Q: The target is a DUF2190 domain-containing protein from a marine sediment metagenome.

Target sequence: MAVNRLVRSVTYPSDGDNSGNQYRIVALDDAGRVQVQTAAATPVLGVLQNKPGAIDAAAEVAIVGSIVKLEAGAAVSERDAIQAVAGGRGSPTTTEDDDIVGYALTPAAGSAELFEVVITAPAQFRT

Starting minibinder: SRIEEIREALREVLRRLREEEQQEEEEGGGEDEDDDDEDDDDDTTVDTRRAIQILMEIFELINELEERRRRRRA

A: All structures and outcomes here are computational predictions, with no binding measurements behind them.

Q: What's the predicted binding outcome of the binder mutations V13L and R69E together?

A: A large reduction, with no reliable placement on the target. In the starting design, V13 in the first helix rests against the target's G65, I67 and V118, while R69 in the second forms a salt bridge with the target's D97. Leucine may be too bulky and glutamate may repel D97, but the effects can't be separated.

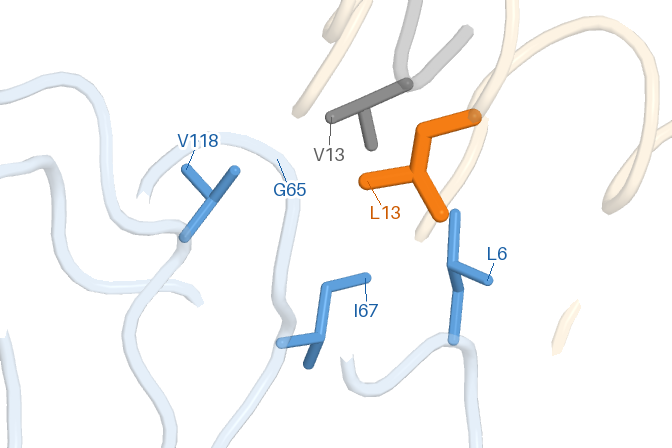
V13L beside the target's G65, I67 and V118, with the old side chain gray, the new one orange and target residues blue. Here and below, any dashes link polar atoms that lie close in one sampled model; only those that persist from model to model count as bonds in the text.

Q: Assume R16I and R69N were introduced instead. Is binding predicted to drop?

A: Yes, it is. In the first helix, isoleucine keeps R16's contact with the target's L6 and removes a positive charge near the target's R8. Neutral N69, however, only grazes D97, and the lost salt bridge is a plausible cost. The binder's R2 and L17 also lose packing contacts.

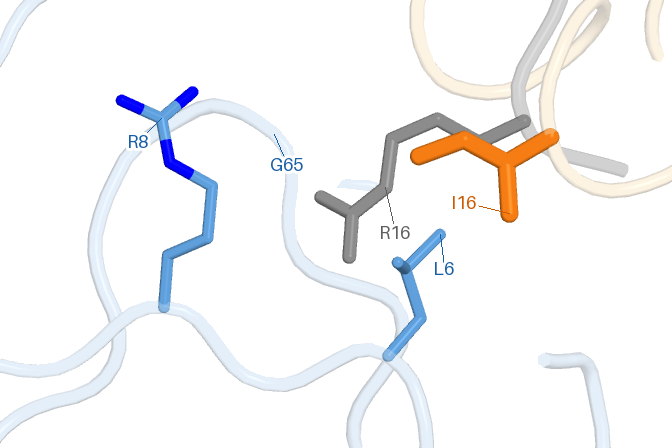
R16I with the target's L6, R8 and G65.

Q: True or false: the I6L candidate is predicted to bind less tightly than the best design so far.

A: True, far less tightly, and it has no dependable pose. The binder's I6, in the first helix, nestles against the target's I100, Y103 and T120. Leucine is the same size but branches differently, which suggests that shape matters here.

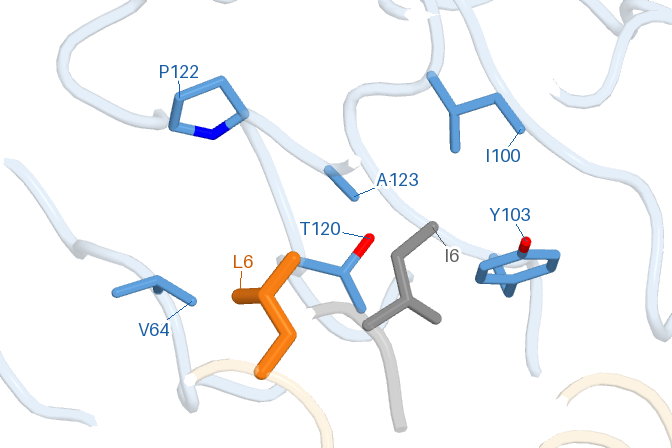
I6L among the target's I100, Y103 and T120.

Q: What is the expected binding outcome of I58H?

A: Probably much diminished binding, with the binder's position left uncertain. I58, in the second helix, lies against the target's R79 and Y103. A flat, polar histidine may be a poor substitute for that hydrophobic packing.

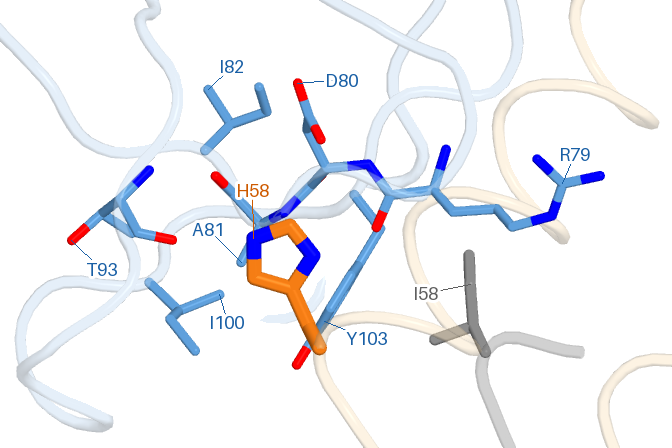
I58H, laid onto the earlier design's pose, near the target's R79 and Y103.

Q: What is the expected affinity change for the A9V candidate?

A: None to speak of. A9, in the first helix, touches the target's T120, and valine reaches V64 as well. There seems to be room for it, but little reward. The starting design remains the best so far.

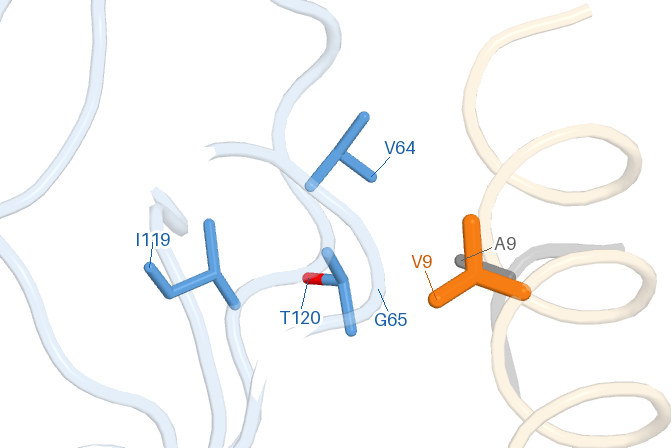
A9V next to the target's V64 and T120.

Q: What's the predicted binding outcome of E20L?

A: An improvement, and it carries forward. E20, late in the first helix, only brushes the target's R5 and L6, and leucine makes no lasting contact with the target. The contacts therefore don't explain the gain.

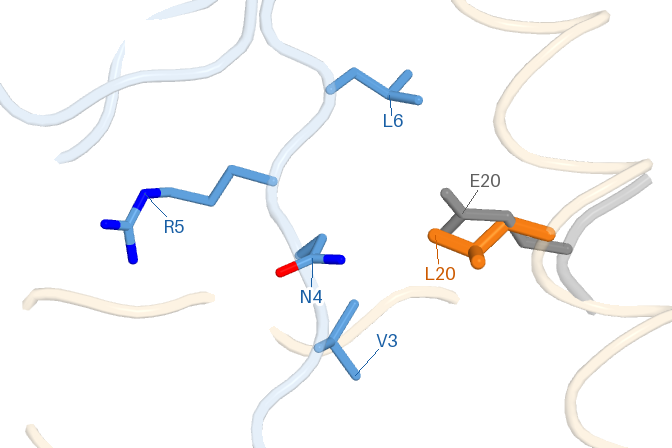
E20L near the target's R5 and L6.

Q: Assume I58M were added. Is binding predicted to drop?

A: Yes, sharply, and no trustworthy pose emerges. Methionine is hydrophobic, yet it does not stand in for isoleucine against the target's R79 and Y103. Together with the histidine result, this suggests a need for a compact, branched side chain.

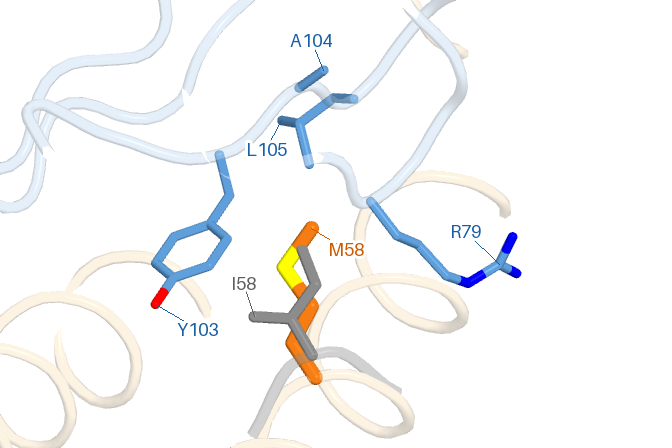
I58M with the target's R79 and Y103.

Q: True or false: the L61D candidate is predicted to bind less tightly than the best design so far.

A: False; it is predicted to bind more tightly, and joins E20L in the best design so far. L61, in the second helix, has no consistent partner on the target. Aspartate forms a salt bridge with the target's R79, which likely accounts for the gain.

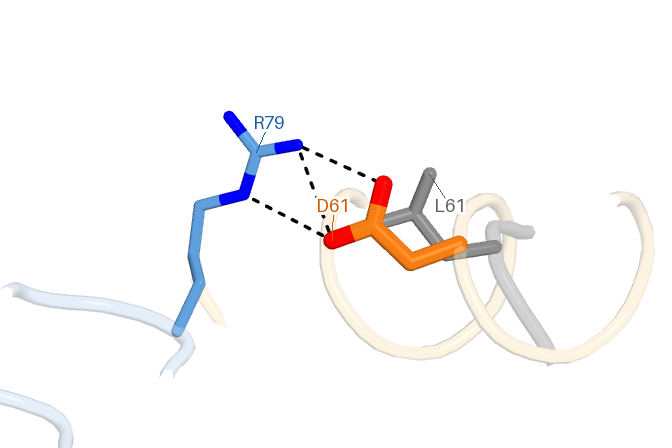
L61D and the target's R79.

Q: What is the expected binding outcome of R16E with R50Y?

A: Probably diminished binding. E16 turns repulsion from the target's R8 into a salt bridge, but loses arginine's hydrogen bond to the target's G65 backbone. In the second helix, Y50 trades a salt bridge with the target's E78 for a hydrogen bond and packing. The binder's V46, in the loop between the helices, also slips off the target's L105. Either mutation could be responsible.

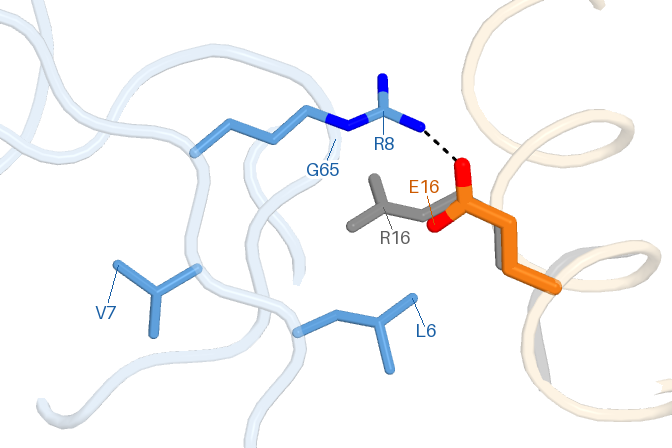
R16E near the target's L6, R8 and G65.

Q: What is the expected affinity change for R16I alone?

A: Essentially none. Contact with the target's L6 persists, and relief from R8's like charge may offset the lost hydrogen bond to G65. This points to R69N as the likelier cause of the earlier predicted drop, though the background design has since changed.

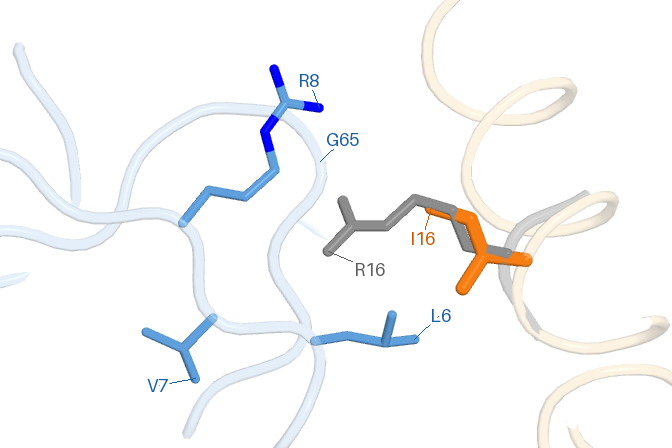
R16I with the target's L6, R8 and G65.

Q: What's the predicted binding outcome of A51W with L55M?

A: A reduction. Both sit in the second helix. A51 hardly reaches the target's V3, whereas tryptophan presses against I67, L105 and E116. Methionine loosens L55's packing against the target's L105 and V118. The binder's V46 also loses its contact with L105 and its backbone hydrogen bond to the target's E116, so the new bulk may displace the loop, though neither mutation is isolated.

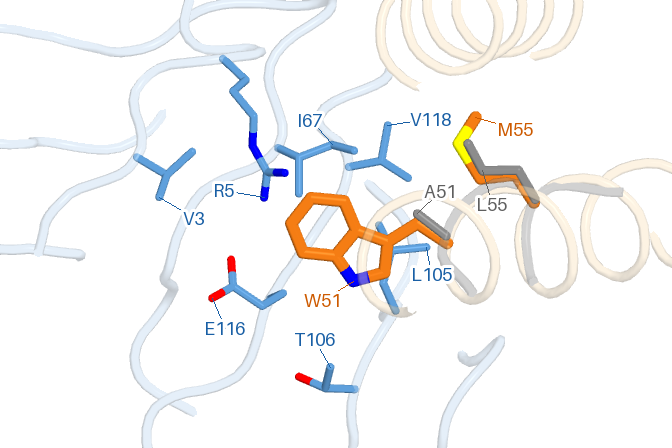
A51W and L55M with the target's I67, L105, E116 and V118.

Q: Assume D47E were introduced. Is binding predicted to drop?

A: No, it's predicted to stay level. D47, in the loop, skims the target's V3, while the longer glutamate forms a salt bridge with the target's R5. The binder's R2 gains a hydrogen bond to the target's D97 backbone, but V46 again loses L105 and E116. The gains and losses may cancel.

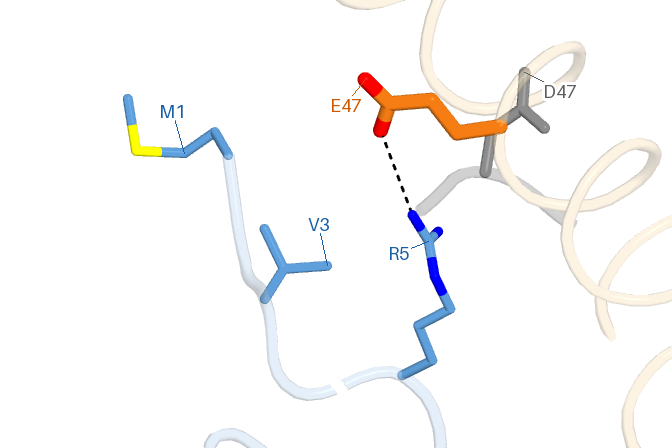
D47E near the target's V3 and R5.

Q: True or false: the E5Y candidate is predicted to bind less tightly than the best design so far.

A: False; predicted binding is roughly equal. E5, early in the first helix, rests on the target's P122, and tyrosine covers V64 too. The binder's R2 gains contact with P122, but its A9 leaves the target's T120, perhaps evening things out.

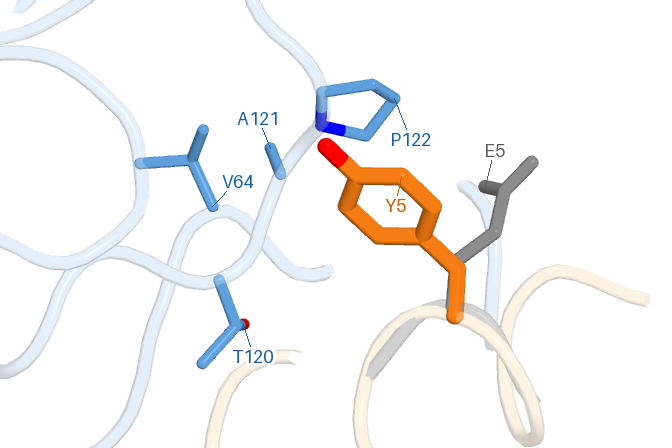
E5Y beside the target's V64, T120 and P122.

Q: What is the expected binding outcome of I54K?

A: Probably diminished binding. I54, in the second helix, leans on the target's L105. Lysine keeps that contact, hydrogen-bonds to the L105 backbone and forms a salt bridge with the target's E78. But the binder's R50 loses its own bridge to E78, and V46 loses L105 and E116. Lysine seems to compete with existing interactions.

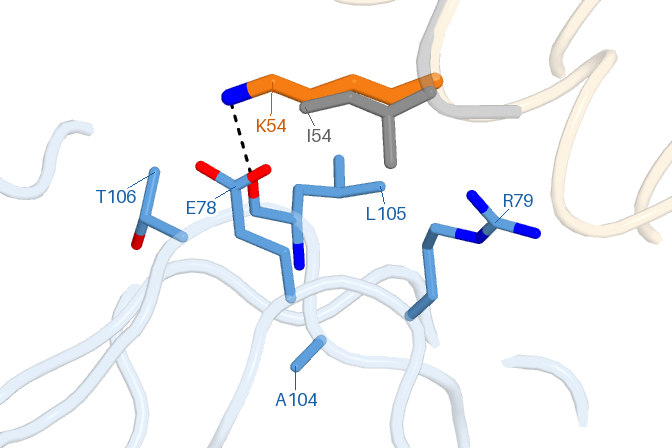
I54K with the target's E78 and L105.

Q: What is the expected affinity change for A51D with R69M?

A: A large decrease. Unlike alanine, D51 forms a salt bridge with the target's R5, but it sits near the target's similarly charged E116, and the binder's V46 loses its hold on E116 and L105. M69 gives up the D97 salt bridge and merely grazes the target's E96. Both mutations could contribute.

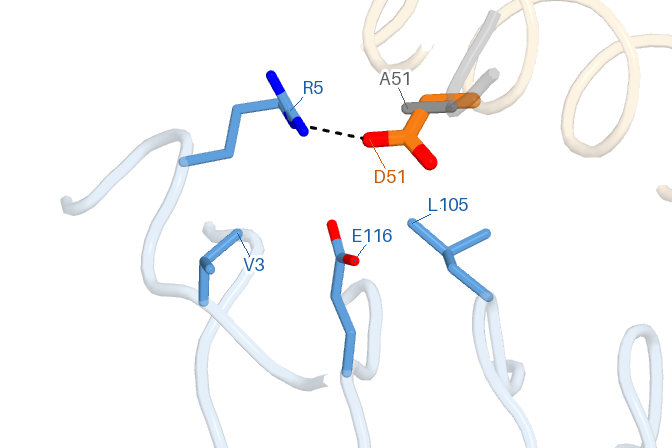
A51D near the target's R5, L105 and E116.

Q: What's the predicted binding outcome of I3M?

A: No meaningful shift. At the start of the first helix, methionine lies against the target's D97 just as isoleucine does. Exact shape seems less important here.

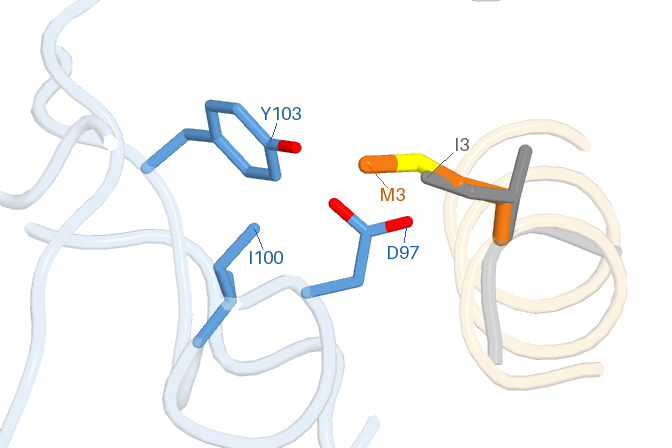
I3M with the target's D97, I100 and Y103.

Q: Assume L20M were introduced. Is binding predicted to drop?

A: No, it's predicted to hold steady. In the best design so far, L20 only just reaches the target's R5, while methionine settles against the target's L6. That contact apparently adds little, so leucine stays.

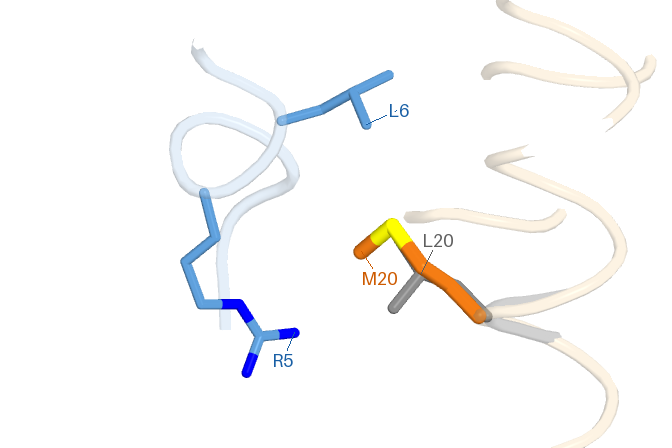
L20M near the target's R5 and L6.

Q: True or false: the candidate with E5F and E57Y is predicted to bind less tightly than the best design so far.

A: False; it is predicted to bind more tightly, and both mutations are kept. F5 spans the target's V64 and P122, where glutamate touched only P122. In the second helix, Y57 gives up E57's salt bridge with the target's R79 but still lies against it, and aromatic rings often pair well with arginine. The binder's R2 and V46 gain contacts with the target's P122 and T106, respectively. Tyrosine at position 5 reached the same residues without benefit, but neither of these mutations appears alone, so the credit belongs to the pair.

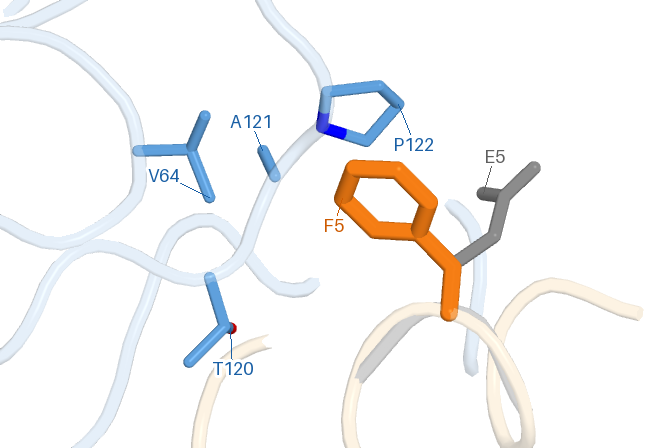
E5F beside the target's V64 and P122.

Q: Which design is best overall?

A: That last candidate, which carries E5F, E20L, E57Y and L61D. It is predicted to bind far better than the starting design, with a confidently modelled interface.

Final sequence: SRIEFIREALREVLRRLRELEQQEEEEGGGEDEDDDDEDDDDDTTVDTRRAIQILMYIFEDINELEERRRRRRA

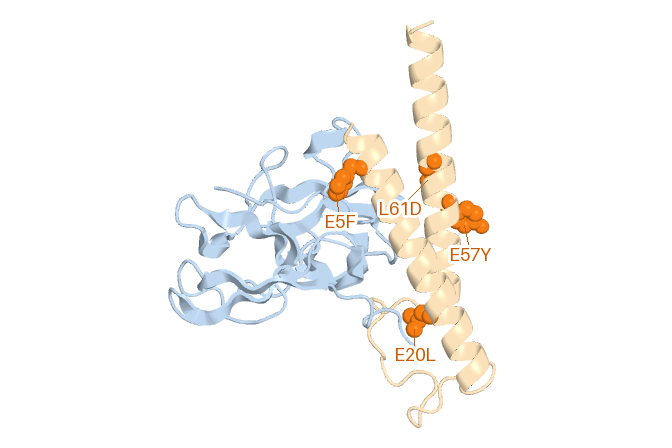
The final complex, with the target pale blue, the binder pale orange and the side chains that differ from the start as orange spheres.

Q: What does this target want from a binder?

A: The predictions favor closely fitted hydrophobic side chains on both helices. The binder's I6 and I58 both meet the target's Y103 and seem to need isoleucine's shape. The binder's L10, V13, L17 and I54 extend that packing across the target's V118, I67 and L105.

Around this core, they favor complementary charges: an aspartate at binder position 61 for the target's R79, and arginines at 50 and 69 for the target's E78 and D97. Evidence for the arginines is less direct, since each was changed only alongside another mutation. Aromatics at 5 and 57 help as a pair, and leucine or methionine suits position 20 for reasons the contacts don't reveal. Positions 3, 9, 16 and 47 tolerate some change.

The predictions argue against reshaping the core, even conservatively, and against new contacts that displace established ones. Several candidates with weaker predicted binding add a salt bridge or a large ring while loosening the binder's V46 from the target's L105 or E116, so that loop contact looks worth preserving.